The binder covers a surface of a Mycobacterium glutaredoxin family protein made up of the start of a helix, neighbouring loops, and a strand tyrosine followed by a tryptophan and a glutamate. The binder is a nanobody, numbered sequentially rather than by an antibody scheme. All structures and changes in binding described here are computed, not measured.

Target sequence: MTPSAPRSGRRQVELLTRDGCAICLRVHAQLAELSRELGFELVSTDVDAAAAAGNAGLRAEFGDRLPVILLDGREHSYWEVDEARLRADLAG

Starting nanobody: QLQLVESGGGLVQAGGSMRLSCAASGTITNYITGWHRQAPGKQRELVAKILRGRTRYDDSVKGRFTISRDNTKNTVYLQMNSLKVEDTAVYYCAALDYYLTATEYWGQGTQVTVSS

This is the structural model for those sequences.
Amino acid sequence: MTPSAPRSGRRQVELLTRDGCAICLRVHAQLAELSRELGFELVSTDVDAAAAAGNAGLRAEFGDRLPVILLDGREHSYWEVDEARLRADLAG
Amino acid sequence: QLQLVESGGGLVQAGGSMRLSCAASGTITNYITGWHRQAPGKQRELVAKILRGRTRYDDSVKGRFTISRDNTKNTVYLQMNSLKVEDTAVYYCAALDYYLTATEYWGQGTQVTVSS
Repeated sequence: MTPSAPRSGRRQVELLTRDGCAICLRVHAQLAELSRELGFELVSTDVDAAAAAGNAGLRAEFGDRLPVILLDGREHSYWEVDEARLRADLAG
Repeated sequence: QLQLVESGGGLVQAGGSMRLSCAASGTITNYITGWHRQAPGKQRELVAKILRGRTRYDDSVKGRFTISRDNTKNTVYLQMNSLKVEDTAVYYCAALDYYLTATEYWGQGTQVTVSS
């Protein structure tokens, strides 16, 4: 295992969503634009689909406040992107 | 088309309590509803919002203010306790259409003045 900086340092932003959520669509569009600008990976996860596939934990934990934005697996904000803080957390 | 009317503002001494109400002209069940405030010379800032029992508060009011909602009366409330002179502002009710349009509606505001 080489100690040199691997290319795998790319940060992940995960958007937790539900079908029929207009705000989720707006937040997704905003994060997609920021992903192109800031270089993070954007993953979208429908919490009802995840529950149907055997992972009900996301819906149980986050389903009452969608959309939820996770940065590297930890809740960063919900209902809206905290753009200033996200930019600060991703700088560098 | 959704109209919001705030009430309950007025003059209160520091340390006191006040409850604001926001009556909506229609069903708010699927709206993110809440309160913002604007002090003289400052920009409007979030105070609190609520959807389906989940709440979000600005740090300056946590532990002192409580937002609640009665969907059957289409009314949003803000209980303000331990009021400080810094809480003096015009308080505005807001509603954001979560499901259909993401459109935001605003009331005209109610003045809250906290005297020492």

Initially, the nanobody's CDR1 and CDR2 gather around target Trp79, while CDR3 lies against target Cys21, Ala22 and Ile23. Each design is made from and compared with the reference, the best sequence so far, beginning with the starting nanobody.

Design 1 changes Tyr98 to Leu, and predicted binding is about the same. This CDR3 tyrosine rests against target Cys21, Ile23 and Leu66 and hydrogen bonds to the Leu66 backbone. Leucine keeps only the Ile23 contact and the main-chain hydrogen bonds to target Ala22 and Ile23, but binder Tyr99 now meets Cys21, which may compensate. The reference keeps Tyr98.

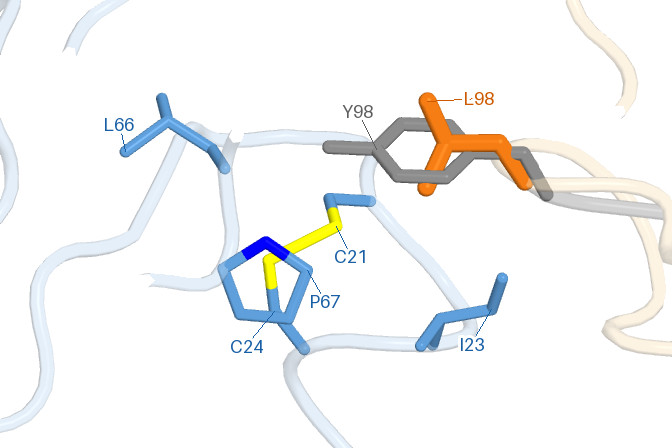
Tyr98 to Leu, with the old side chain gray, the new one orange, and target Cys21, Ile23 and Leu66 blue. These views use one predicted model apiece and draw its polar contacts as dashes; only those that persist from model to model count as bonds in the text.

Design 2 combines Tyr98 to Phe with Leu100 to Thr and is predicted to impair binding. Phenylalanine lacks the hydroxyl that bonds to target Leu66, while binder Leu100 only grazes target Ala22. The variant cannot be placed reliably, and since leucine at 98 loses the same bond without evident cost, the hydroxyl is an incomplete explanation. Neither substitution is kept.

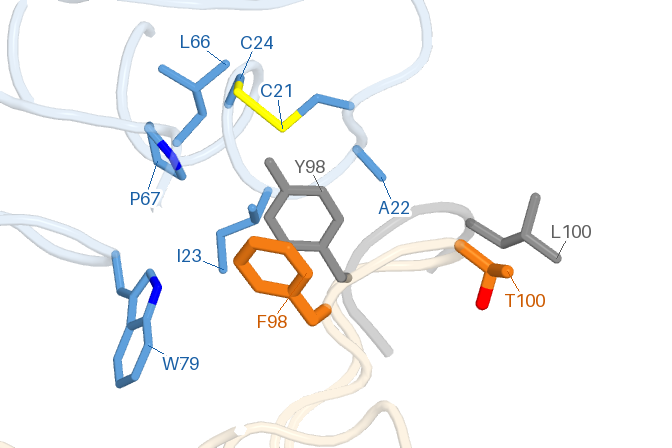
Tyr98 to Phe and Leu100 to Thr, beside target Cys21, Ala22, Ile23 and Leu66.

With Arg54 to Gly and Ala102 to Met, design 3 is expected to be a weaker binder and is set aside. In CDR2, Arg54 forms a salt bridge with target Asp64 and leans on target Arg65 and Trp79. Ala102, in CDR3, skims the target helix. No dependable pose emerges, so a looser CDR2 and crowding at the helix both remain possible causes.

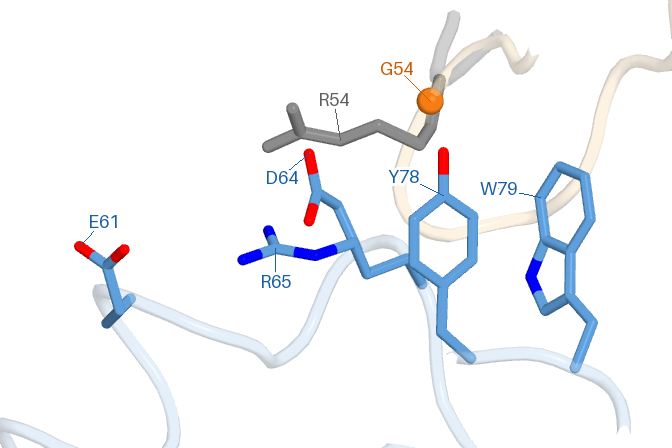
Arg54 to Gly, laid onto the reference pose near target Asp64, Arg65 and Trp79.

Lys49 to His and Tyr98 to Trp, together in design 4, are computed to be unfavorable. Lys49 of CDR2 lies along target Trp79 and pairs with target Glu80, a salt bridge that a shorter, mostly neutral histidine would struggle to maintain. Tryptophan may also be too bulky beside target Leu66. The binding geometry is uncertain, and the reference stands.

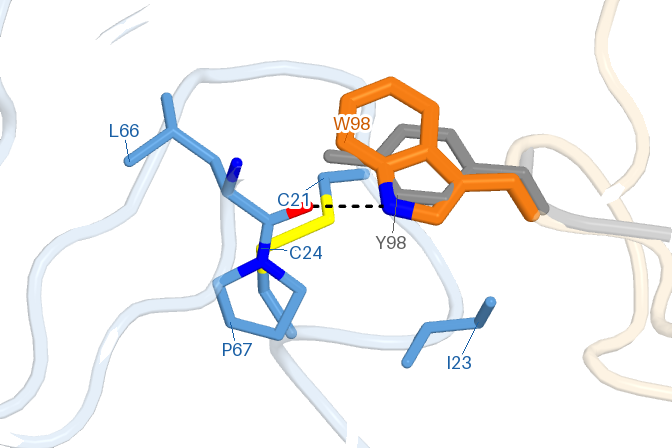
Tyr98 to Trp, with target Cys21, Ile23, Leu66 and Pro67.

Design 5 changes Leu96 to Val and Tyr99 to Glu, and the modelled interface improves. Both CDR3 positions keep their roles: valine touches target Ile23 as leucine does, and glutamate retains the main-chain hydrogen bond to target Ala22. These contacts do not explain the gain or assign it to either substitution. This design becomes the reference.

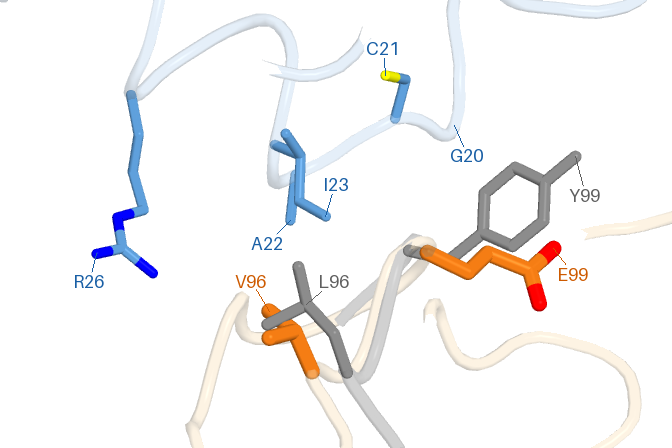
Leu96 to Val and Tyr99 to Glu, near target Cys21, Ala22, Ile23 and Arg26.

Arg54 to Ala, alone in design 6, is predicted to improve binding and is carried forward. The arginine bridges to target Asp64 and contacts target Arg65, Tyr78 and Trp79, whereas alanine touches only Trp79. Arginine also holds its positive charge close to that of Arg65, so relief of this repulsion plausibly outweighs the lost salt bridge.

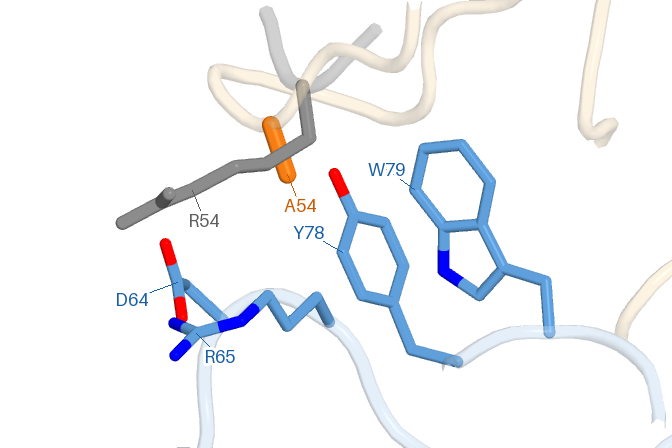
Arg54 to Ala, among target Asp64, Arg65, Tyr78 and Trp79.

In design 7, Ile32 to Thr accompanies Glu104 to Asp, and the modelled interface deteriorates sharply. In the reference, Ile32 of CDR1 touches both Ile23 and Trp79 of the target, and Glu104 of CDR3 forms a salt bridge with target Arg26. Threonine brings polarity to a hydrophobic contact and aspartate shortens the acid's reach, but without a trustworthy pose either explanation is tentative. Both are dropped.

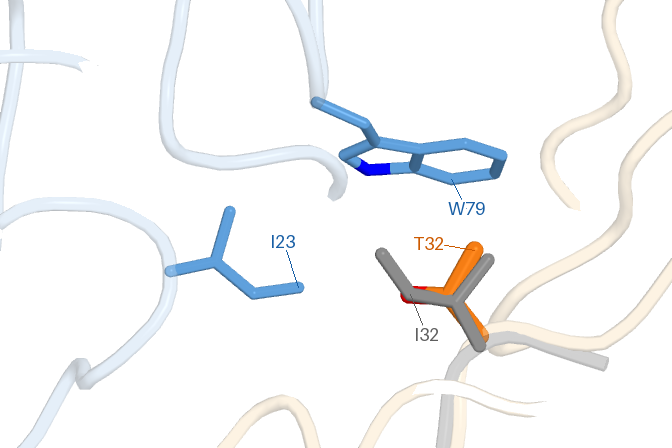
Ile32 to Thr, with target Ile23 and Trp79.

Design 8, carrying Ala54 to Arg and Tyr98 to Arg, is expected to be a much weaker binder and is not retained. Its placement is unresolved. The first substitution presumably restores the repulsion with target Arg65, and the second puts a charge where the tyrosine ring covers target Cys21 and Ile23.

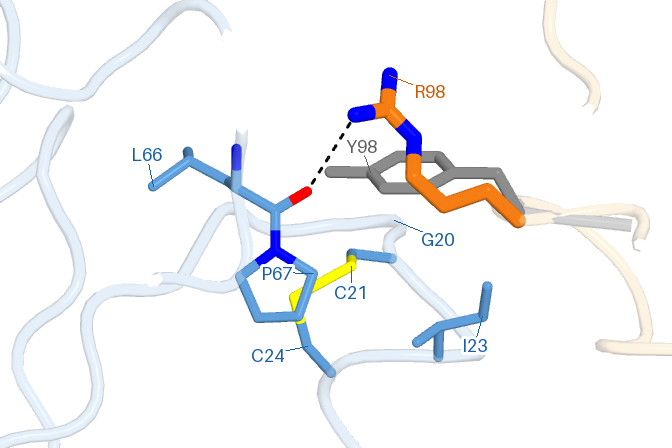
Tyr98 to Arg, beside target Cys21, Ile23 and Leu66.

Design 9 returns Glu99 to Tyr, which is computed to be unfavorable. Either residue makes the main-chain hydrogen bond to target Ala22, so the contacts leave the difference unexplained. Glutamate is preferred in this background and stays in the reference.

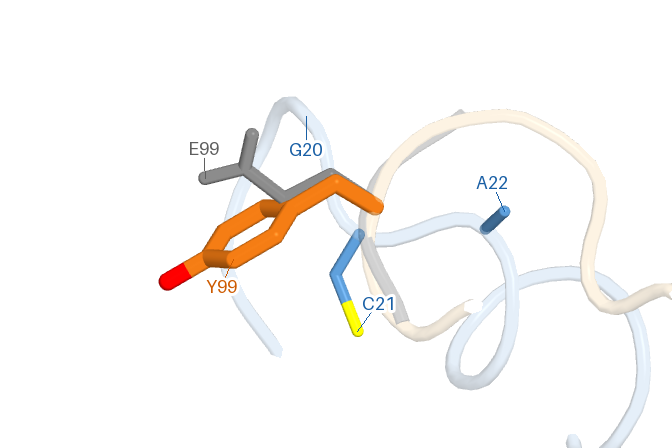
Glu99 to Tyr, next to target Gly20, Cys21 and Ala22.

Lys49 to Tyr and Val96 to Ser, in design 10, are predicted to impair binding severely. Tyrosine cannot replace the lysine's charge pairing with target Glu80, and serine offers little hydrophobic surface where valine meets target Ile23. The model settles on no clear arrangement, perhaps because both sides of the interface suffer at once. The reference is unchanged.

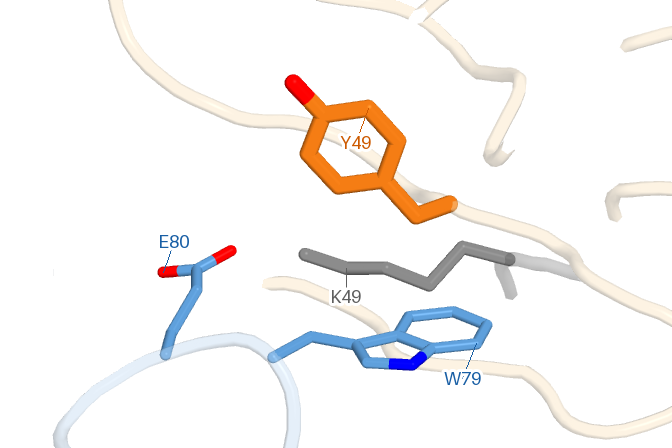
Lys49 to Tyr, with target Trp79 and Glu80.

Design 11 introduces Leu51 to Phe and Val96 to Leu and is expected to be a stronger binder. Binder position 51, in CDR2, still contacts target Trp79, and position 96 still contacts target Ile23. The larger side chains may fit these hydrophobic partners more fully, although their contributions cannot be separated. The gain comes even though binder Ile32 loses touch with Ile23 and binder Glu104 loses its salt bridge to target Arg26. Both substitutions enter the reference.

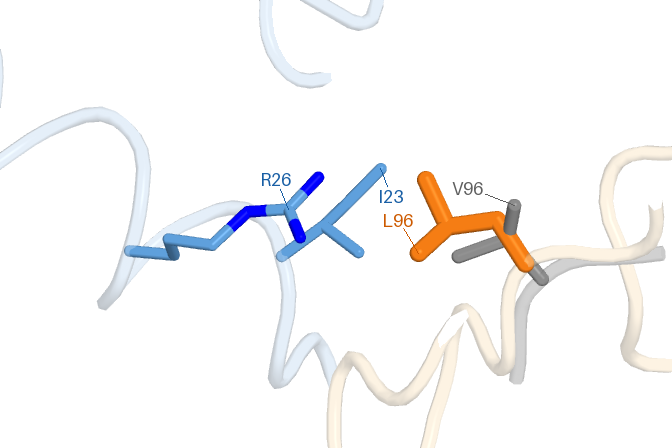
Val96 to Leu, near target Ile23 and Arg26.

Ile32 to Phe with Ile50 to Arg, design 12, is computed to be highly unfavorable and is discarded. Binder Ile32 sits directly against target Trp79, whereas Ile50 of CDR2 hardly reaches it. A phenyl ring at 32 could crowd the tryptophan, though the modelled complex is too uncertain to confirm this.

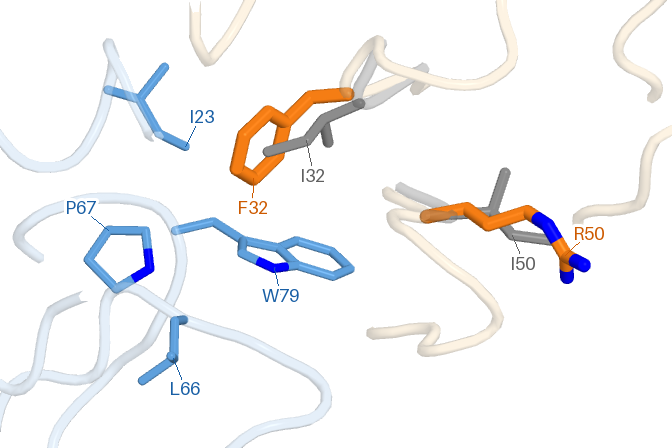
Ile32 to Phe and Ile50 to Arg, laid onto the reference pose with target Ile23, Leu66, Pro67 and Trp79.

Design 13 pairs Ile50 to Arg with Glu99 to Tyr, and the modelled interface improves, giving a new reference. Arg50 stays marginal to target Trp79, Tyr99 keeps the backbone bond to target Ala22, and binder Tyr98 regains its side-chain contact with target Leu66. Because Glu99 to Tyr alone is unfavorable in design 9, the gain may come from Arg50 or from the changed background at 51 and 96. Tolerance of Arg50 here also suggests that Phe32 is the liability in design 12.

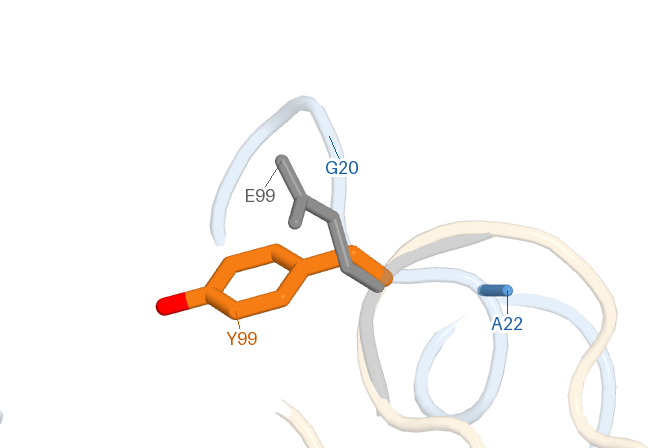
Glu99 to Tyr, with target Gly20 and Ala22.

Tyr99 to Gly and Ala102 to Met, in design 14, are predicted to impair binding greatly. Binder Ala102 now nestles against target Ala22 and Ile23, with its backbone hydrogen bonded to target Arg26, so methionine may find no room. Glycine could also loosen the backbone that bonds to Ala22. No reliable pose is obtained, and neither substitution is adopted.

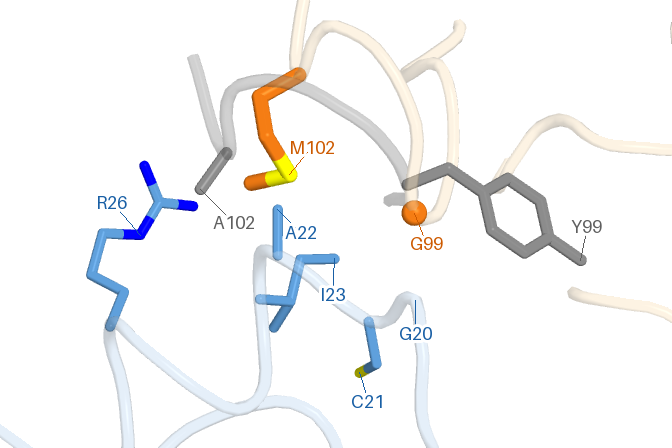
Tyr99 to Gly and Ala102 to Met, beside target Ala22, Ile23 and Arg26.

In design 15, with Phe51 to Asn and Asp97 to Gly, the modelled interface deteriorates markedly. Asparagine still meets target Trp79, but with a small polar amide in place of an aromatic ring. Asp97 of CDR3 only brushes target Ala22 and Ile23, and glycine only Ile23, yet binder Tyr99 loses its backbone bond to Ala22. Asp97 may therefore help shape the loop. The reference is retained.

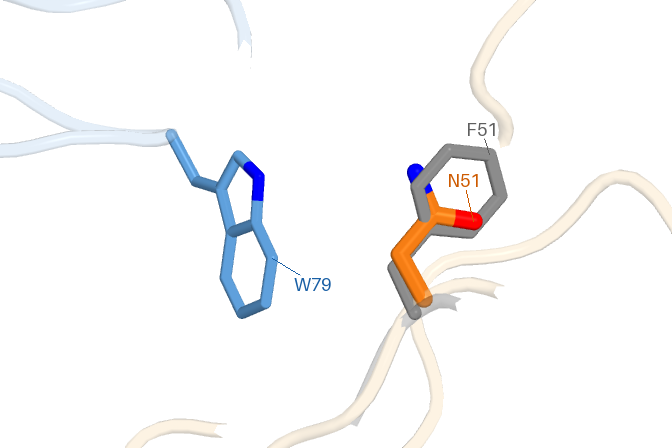
Phe51 to Asn, against target Trp79.

Design 16 changes Ala54 to Gly and Tyr99 to Asp and is expected to be a far weaker binder. Glycine removes the methyl group beside target Trp79 and adds flexibility, while aspartate may disturb the backbone that meets target Ala22. Charge alone is an unlikely cause, since glutamate is accepted at 99. The pose is ill defined, and the pair is not kept.

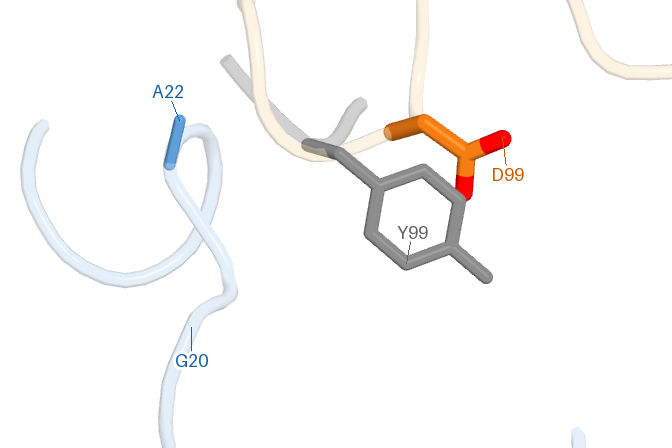
Tyr99 to Asp, near target Gly20 and Ala22.

The best overall is design 13, predicted to bind far better than the starting nanobody and modelled with a confident interface. Its net substitutions are Ile50 to Arg, Leu51 to Phe and Arg54 to Ala.

Final nanobody: QLQLVESGGGLVQAGGSMRLSCAASGTITNYITGWHRQAPGKQRELVAKRFRGATRYDDSVKGRFTISRDNTKNTVYLQMNSLKVEDTAVYYCAALDYYLTATEYWGQGTQVTVSS

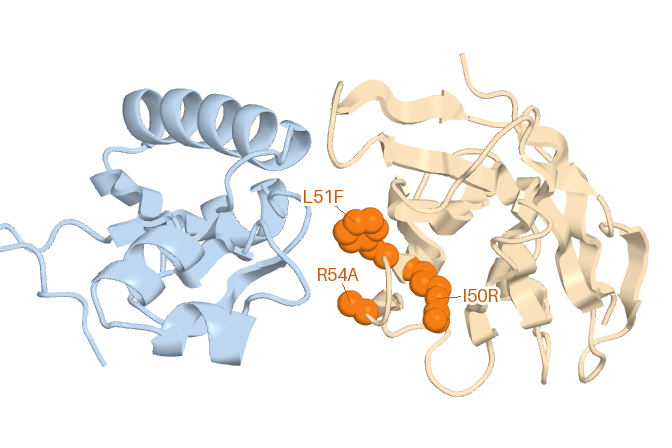
The whole final complex, with the target pale blue, the binder pale orange, and side chains that differ from the start as orange spheres.

The predictions favor a binder that surrounds target Trp79 with nonpolar surface, from isoleucine at 32, phenylalanine at 51, alanine at 54 and the stem of Lys49. Next to this cluster, positive charges on binder Lys49 and Arg56 pair with target Glu80, while Arg56 and the Thr55 backbone engage target Tyr78. At the helix, they favor hydrophobic residues at binder positions 96 and 98 against target Ile23, a small Ala102, and a CDR3 shape that lets the backbone at 98 and 99 bond to the helix start. The preferred side chain at 99 depends on context.

The clearest feature to avoid is arginine at binder position 54, close to target Arg65. On the less direct evidence of paired substitutions, the predictions also disfavor replacing binder Ile32 or Lys49, small polar residues at 51 or 96, arginine or tryptophan at 98, methionine at 102, and glycine in the contacting loops.